Designing a minibinder against an Actinomycetes restriction endonuclease

The target is a restriction endonuclease from Actinomycetes.

Target sequence: MSQLAQQLLSHLESSMELITALHIHGAQSRAIQDTVGRLLEDRLGFGSEVVLAPQDGLVTRARPDFFFELGPGRGIVAEVERGGTTANNHDLKDLWKAHIAINAQHLFLVVPMALQSESGAVRERPYPKVVWRIGAFFGEPRREVDVLSVHVFGY

Starting binder sequence: MKILPMKFGLPISFDKNGKIEVDKELLEKYIEKVRSESGSESKKALEVLEEIKEVVEKLKKKQ

Computed backbone of the complex, before any changes:
């Protein structure tokens, strides 16, 4: 698990120039997801388009962007975010996907470090916000989730 | 909106016991590297890294 997280970090860092060049207005969530998705699938062995059924009566199936099977009934959900990460609660929705997926206990969450306007002013810093928001669900019994670990990666 | 060009992707993790894991040596190395660079983008990157440090410290106090 920690080795897989280290491998993802290494691949993100080696691809950072490509990722930055793809991230422009309007079209970029899919382009970023495709680039990171190729790292997850081709380099790390994650699968895409996996549907994880909740077997304990939860109302919906988990549909992660990517999934890695660690063994029987054990796995990692991976999600790649762009704009709207905290403003539309996408980070918390990703945590919820991992929570309801009976065969997933771990989340890899890939988010932007910061976003800026056309003028260059920093408008949002998703990474530290996501760390703060996700961290609220760990070490607090009243906010317990069925998720054993979360790794937050920045780009 | 566009991504601020960063040269790194710092991982931070949490476990079910509330333990936060941060590679502090890597974080300080990034901060030092960004401080040695000039320009408005390195200044913005430093502000992001300092906020990450603050958030980590706040979360560790809760543990």
């Amino acid at each position: 698990m920690s080795q897989l997280a280290q491998q993802l970090l290494s691949h993100l860092e080696s691809s950072m120039e490509l990722i930055t060049a793809l991230h422009i207005h309007g079209a970029q969530s899919r382009a970023i997801q495709d680039t990171v998705g190729r790292l997850l699938e081709d380099r790390l062995g994650f699968g895409s388009e996996v549907v994880l059924a909740p077997q304990d009566g939860l109302v919906t199936r988990a549909r992660p962007d990517f999934f890695f099977e660690l063994g029987p009934g054990r796995g990692i959900v991976a999600e790649v975010e762009r704009g709207g990460t905290t403003a539309n609660n996408h980070d918390l929705k990703d945590l919820w996907k991992a929570h309801i997926a009976i065969n997933a206990q771990h989340l890899f969450l890939v988010v932007p470090m910061a976003l800026q306007s056309e003028s260059g002013a920093v408008r949002e810093r998703p990474y530290p916000k996501v760390v703060w928001r996700i961290g609220a669900f760990f070490g607090e019994p009243r906010r317990e989730v069925d998720v054993l670990s979360v790794h937050v990666f920045g780009y | 909106m566009k991504i601020l060009p960063m040269k790194f992707g710092l991982p931070i993790s949490f476990d079910k016991n509330g333990k936060i894991e941060v590679d502090k040596e890597l974080l300080e190395k990034y901060i030092e590297k960004v401080r040695s660079e000039s320009g408005s983008e390195s200044k913005k990157a430093l502000e992001v890294l300092e906020e990450i440090k603050e958030v980590v410290e706040k979360l560790k106090k809760k543990q």

All structures here are modeled, so every effect on binding is a prediction rather than a measurement.

The first step makes two mutations in the binder, I3V and K62M, and predicted binding stays about level. In the N-terminal loop, I3 rests against target I32, L115 and Y155, whereas the shorter valine keeps only Y155. In the second helix, methionine replaces a positive charge near target R143 and leans on target W132. The effects may cancel, or both may be small. The starting sequence remains the working design.

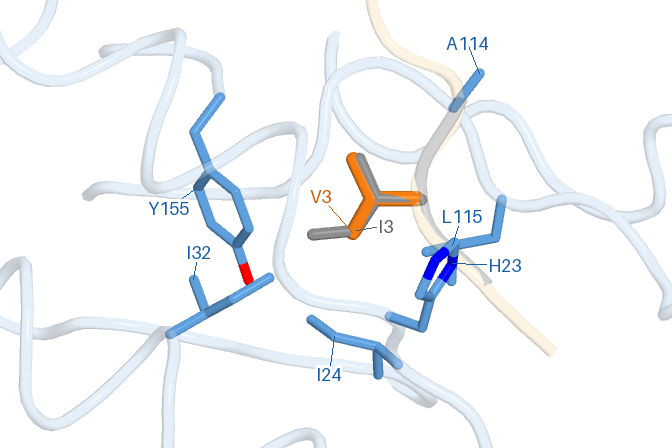
I3V is shown with the old side chain in gray, the new one in orange and target residues, including I32, L115 and Y155, in blue. Dashes in these pictures mark polar contacts in a single prediction; the text counts only contacts that most of the models share.

Next come I3P and G9P, which leave the binder about as likely to bind, by the model. P3 trades the isoleucine's contacts for target T20. P9, also in a loop, lies against target L9, L12, E13 and M16, a surface the glycine only grazed. The added contact brings no net benefit, and neither mutation is kept.

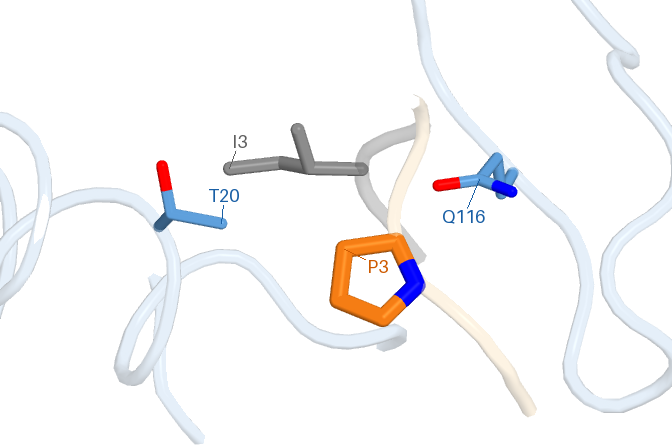
I3P is shown near target T20 and Q116, with the old binder overlaid on the new pose.

I12F gives a large predicted loss. In the binder's strand, I12 nestles against target Y127 and V131 while its backbone hydrogen-bonds to target Y127 and V152. Phenylalanine keeps V131 and V152 but loses both interactions with Y127. The site seems to suit a compact, branched side chain better than a bulky ring, and I12 stays.

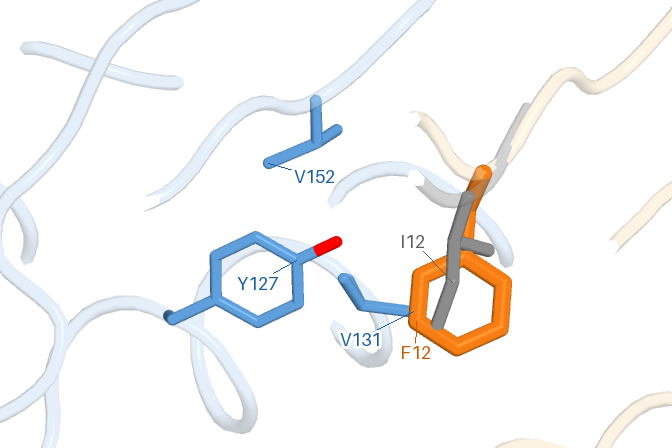
I12F is shown with target Y127, V131 and V152.

With E51D and K58P, both in the second helix, the binder is less likely to bind, by the model. D51 preserves the salt bridge to target R125, and P58 still touches target W132, so the contacts do not explain the decline. Proline lacks the backbone NH that a helix needs and may strain this one, but the shorter acid could also contribute. Both are discarded.

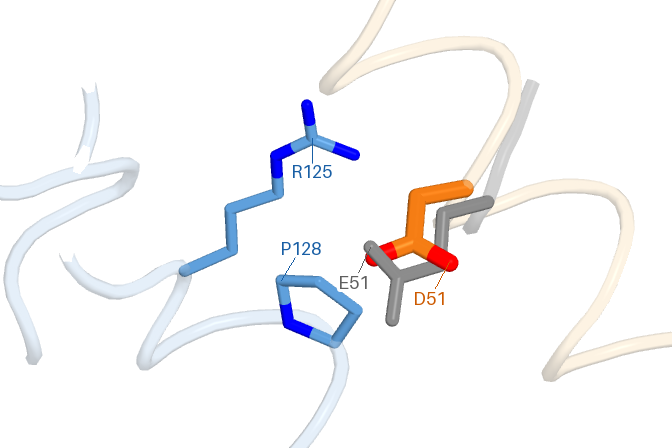
E51D is shown beside target R125 and P128.

The next step, F14E, brings a large predicted loss. F14 extends from the strand into a nonpolar patch formed by target V131, I134, G135 and F138, and its backbone pairs with target V150. With glutamate there, the model cannot place the binder reliably. Burying a charge in this patch is probably too costly, and F14 is retained.

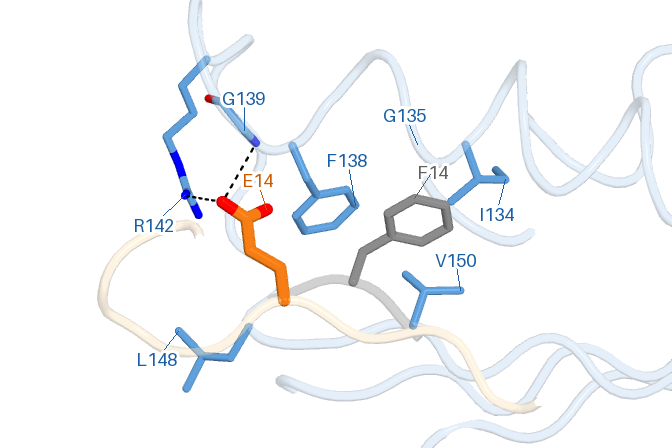
F14E is shown among target I134, G135, F138 and V150.

P5E and N17L together make binding far less likely, by the model. The binder's P5 sits against target T20, and its N17 just brushes target G139. Neither replacement holds a stable contact, and the binder's first two residues lose interactions with target L115, Q116 and R123. The rigid proline may help position the N-terminal loop, though the pair cannot establish this. Both loop mutations are dropped.

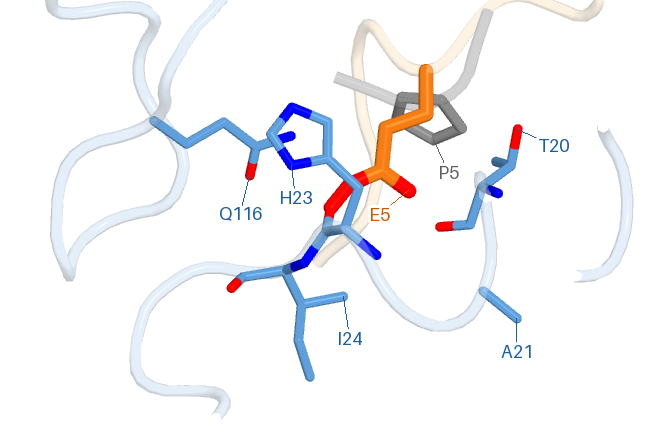
P5E is shown near target T20, H23 and Q116.

K62R produces no clear predicted change. The lysine lies near the like charge of target R143, while the arginine, still positive, settles against target A136. This end of the second helix appears tolerant, and the working design keeps K62.

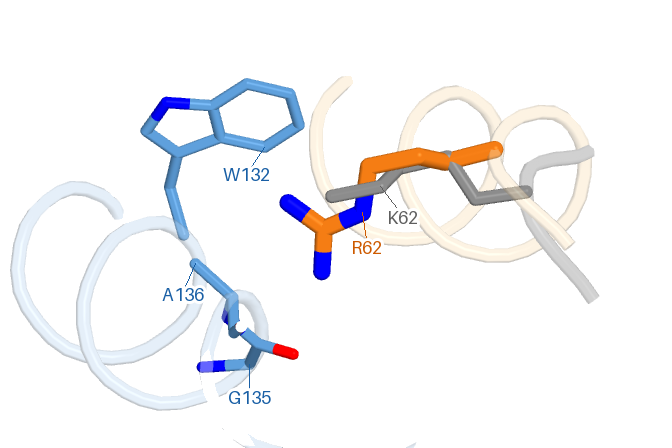
K62R is shown with target W132, G135 and A136.

Combining I3P with F8R yields a predicted gain. In the binder's loop, F8 only skimmed the target, but R8 lies along target M16 and Y155 and hydrogen-bonds to target T20. Arginine's long chain and polar tip plausibly suit this mixed surface. P3 again moves to T20, and binder M1 shifts toward target I24, H25 and G120. Neither mutation is tested alone, so the credit belongs to the pair, and both enter the working design.

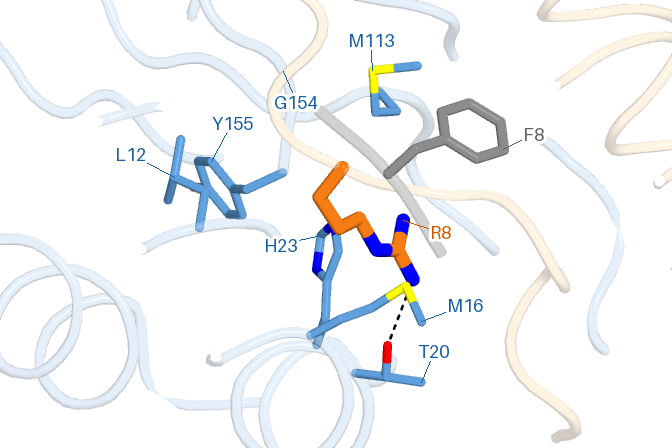
F8R is shown among target M16, T20 and Y155.

A large predicted loss follows K7I and E51R. The loop residue K7 touched target M16, whereas I7 hardly reaches the target. In the second helix, R51 turns to target W132, giving up the glutamate's salt bridge with target R125 and its contact with P128. Binder I12 also loses its hydrogen bond to target Y127. Reversing the charge opposite R125 is a likely cause, although K7I may share the blame. Neither is kept.

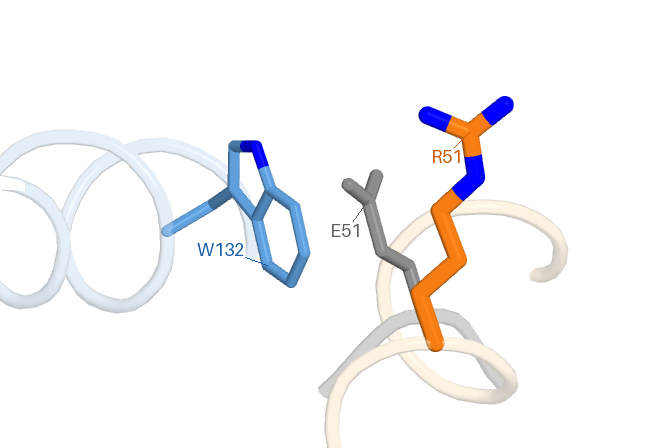
E51R is shown beside target W132, with the old binder overlaid on the new pose.

M6L with E47D leaves the prediction essentially unchanged. The loop residue L6 makes only glancing contact with target M113, where methionine fitted closely. On the second helix, the shorter D47 loses the salt bridge to target R125. That particular bridge thus looks dispensable, but the working design stays as it is.

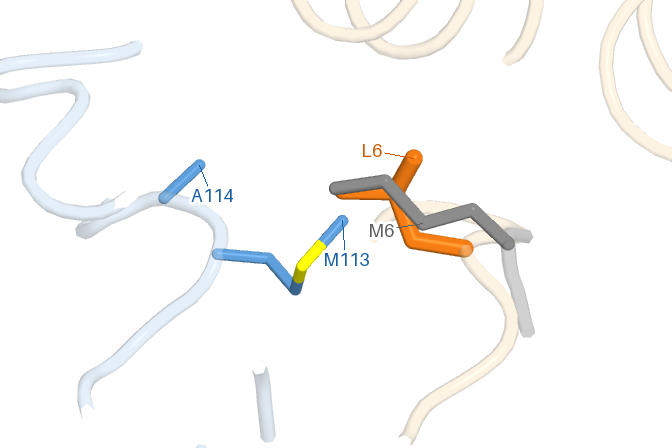
M6L is shown with target M113 and A114.

After P11I and L26K, the binder is more likely to bind, by the model. In the strand, I11 keeps the proline's contacts with target L9 and F153 and adds H151, while neighboring binder L10 gains a backbone hydrogen bond with target G154. In the first helix, K26 forms a salt bridge with target E13, which leucine scarcely reached, though binder Y30 loses its hydrogen bond to that residue. Longer strand pairing, the new charge pair or both could be responsible. Both mutations are carried forward.

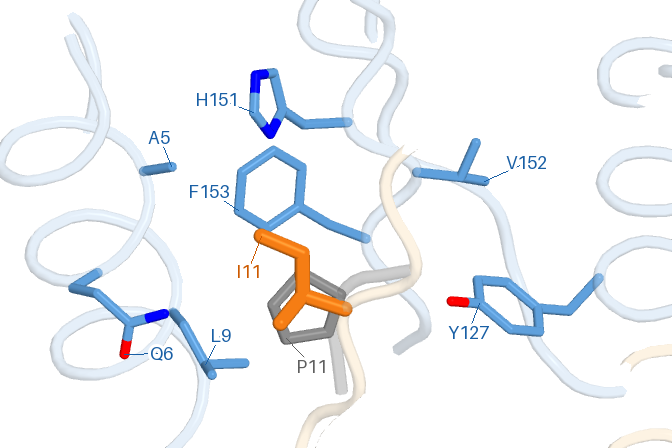
P11I is shown against target L9, H151 and F153.

R8I and K26Y make little predicted difference. In the current working design, R8 has only a light hold on the target, and its isoleucine replacement rests on target M113. Y26 exchanges the salt bridge to target E13 for a hydrogen bond, while binder K7 gains a salt bridge with target E17. Neither replaced charge seems essential, although the new contacts may be compensating. R8 and K26 remain.

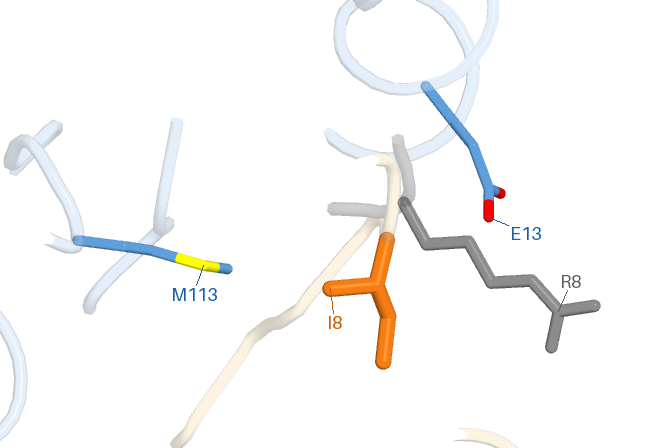
R8I is shown near target E13 and M113.

P3T gives a predicted gain. Threonine leaves the proline's place beside target T20 and meets target Y155. The rest of the N-terminus rearranges too: binder M1 returns to target L115 and R123, and binder K2 reaches target H23. The mutation is isolated, so the gain is its own. A small, polar residue with a freer backbone may let the loop settle more comfortably, without any one contact being decisive. T3 joins the working design.

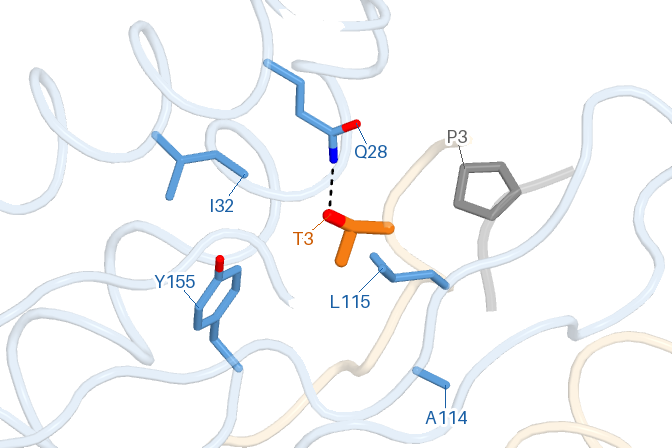
P3T is shown with target I32, L115 and Y155, with the old binder overlaid on the new pose.

With M1Y and E51Y, the model makes binding far less likely. The binder's M1 lay against target L115, Q116, R123 and E124, but Y1 finds no lasting partner. Y51 abandons target R125 and P128 for W132, and the whole binder shifts on the target. As with E51R, removal of the acid accompanies a large loss, though a second mutation again clouds the cause. Both are discarded.

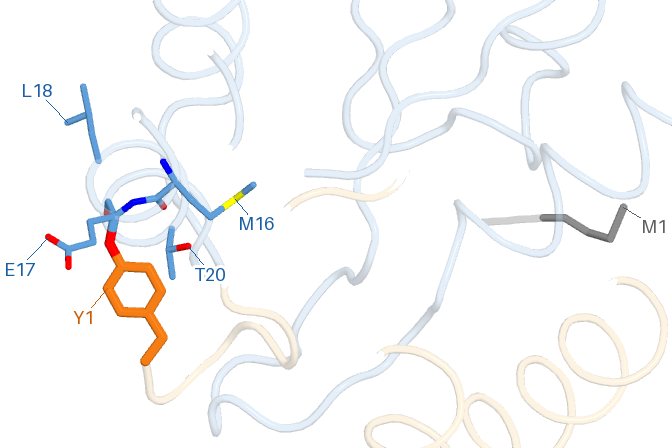
M1Y is shown near target M16, E17, L18 and T20, with the old binder overlaid on the new pose.

M1Q alone is about neutral in the prediction. Glutamine moves from the methionine's site to target I24, and binder L4 hydrogen-bonds to target Q116 in place of binder K2. The methionine's contacts therefore seem replaceable, which points toward E51Y in the previous step, although tyrosine at position 1 need not behave like glutamine. M1 stays.

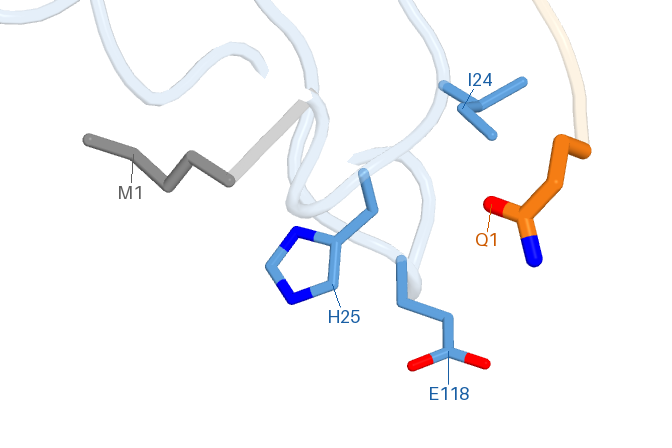
M1Q is shown near target I24, H25 and E118, with the old binder overlaid on the new pose.

I11N leaves the binder about as likely to bind, by the model. Asparagine holds on to target H151 and F153 but not L9, and binder S13 loses its hydrogen bond to H151. This strand position apparently does not require a hydrophobic side chain. The working design keeps I11.

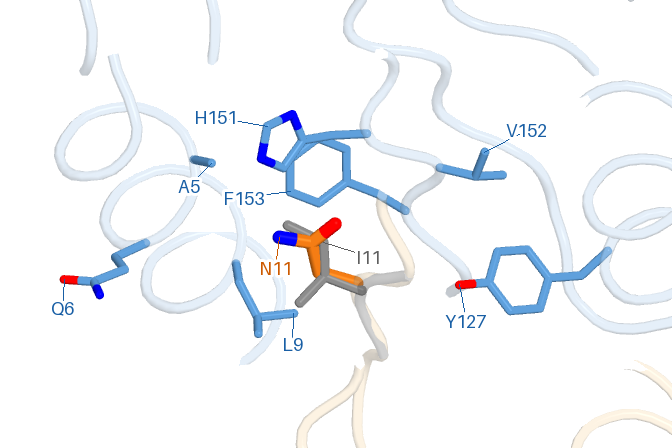
I11N is shown with target L9, H151 and F153.

Pairing I11P with K44D causes a large predicted loss. The restored proline gives up target H151. In the second helix, D44 still touches target V122 but loses the lysine's hydrogen bond to the backbone of target G120, and binder M1 lets go of target L115, Q116 and R123. Since earlier working designs accommodated P11, a short acid beside this target loop is a reasonable suspect, but both mutations may contribute. Neither is adopted.

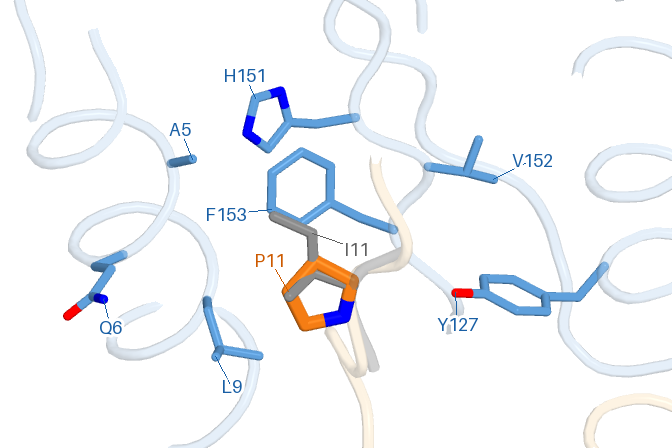
I11P is shown beside target L9, H151 and F153.

Q63P has no appreciable predicted effect. The binder's terminal glutamine hydrogen-bonds to the backbone of target F138, whereas proline merely grazes target E140. Binder T3 also loses touch with target Y155, suggesting that neither contact matters much on its own. Q63 is retained.

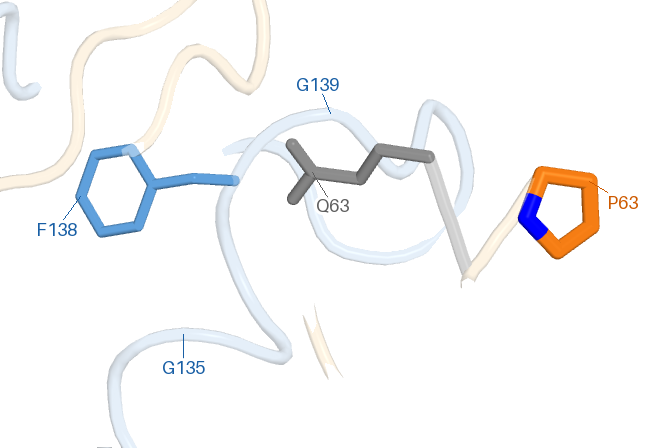
Q63P is shown near target G135, F138 and G139.

With V55L, predicted binding holds steady. This second-helix residue keeps target V131 and W132 and adds P128, but binder L59 loses target V131 and G135, and binder F14 trades target I134 for V150. The extra bulk seems to redistribute the packing without improving it, so V55 stays.

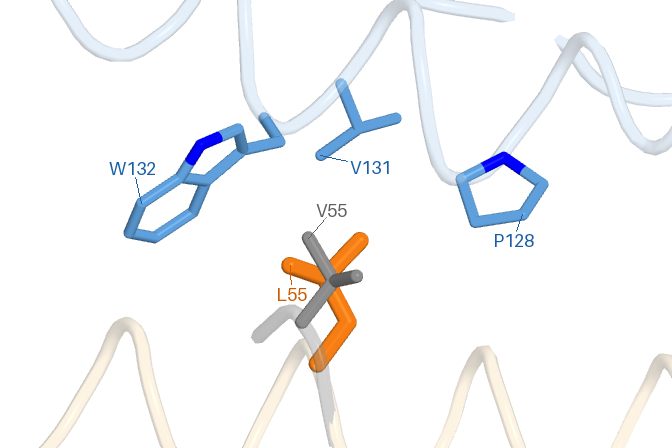
V55L is shown against target P128, V131 and W132.

The best design overall is the working design reached with P3T. It differs from the start by I3T, F8R, P11I and L26K, which together give a large predicted gain and a confidently modeled interface.

Final binder sequence: MKTLPMKRGLIISFDKNGKIEVDKEKLEKYIEKVRSESGSESKKALEVLEEIKEVVEKLKKKQ

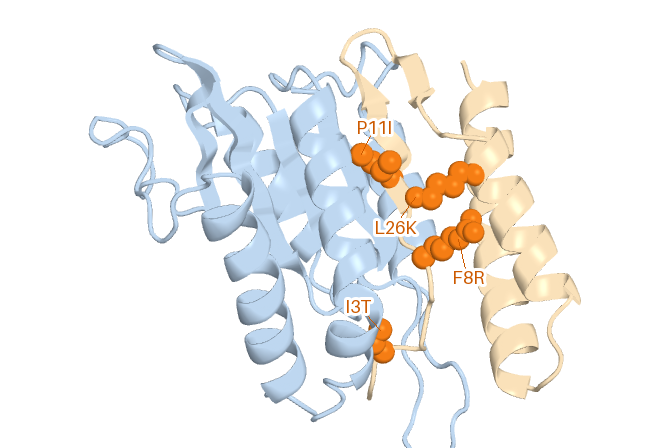
The whole final complex is shown with the target in pale blue, the binder in pale orange and the side chains that differ from the start as orange spheres.

The predictions favor a binder whose residues 10 to 16 pair, backbone to backbone, with target G154, V152, V150 and L148. The clearest side-chain preferences lie in this stretch: a compact, branched hydrophobic residue at binder position 12, against target Y127 and V131, and a large nonpolar residue such as phenylalanine at position 14, in the patch around target I134 and F138. Binder position 11 accepts isoleucine or asparagine about equally.

On the binder's second helix, the favored designs present nonpolar V48, I52, V55 and L59 to the target surface that includes M113, P128, V131 and W132. They also keep glutamate at position 51 opposite target R125 and lysine at position 44 near target G120, although the evidence for both comes from paired mutations. On the first helix, a side chain at position 26 that can bond to target E13 may help. In the N-terminal loop, threonine is favored over proline at position 3, while positions 1, 6 and 8 tolerate some change, as do the binder's last two residues.

The predictions argue most directly against a bulky ring at binder position 12 and an acid at position 14. With less certainty, they also argue against a positive or aromatic residue at 51, an acid at 44 or in place of P5, and a proline within the second helix.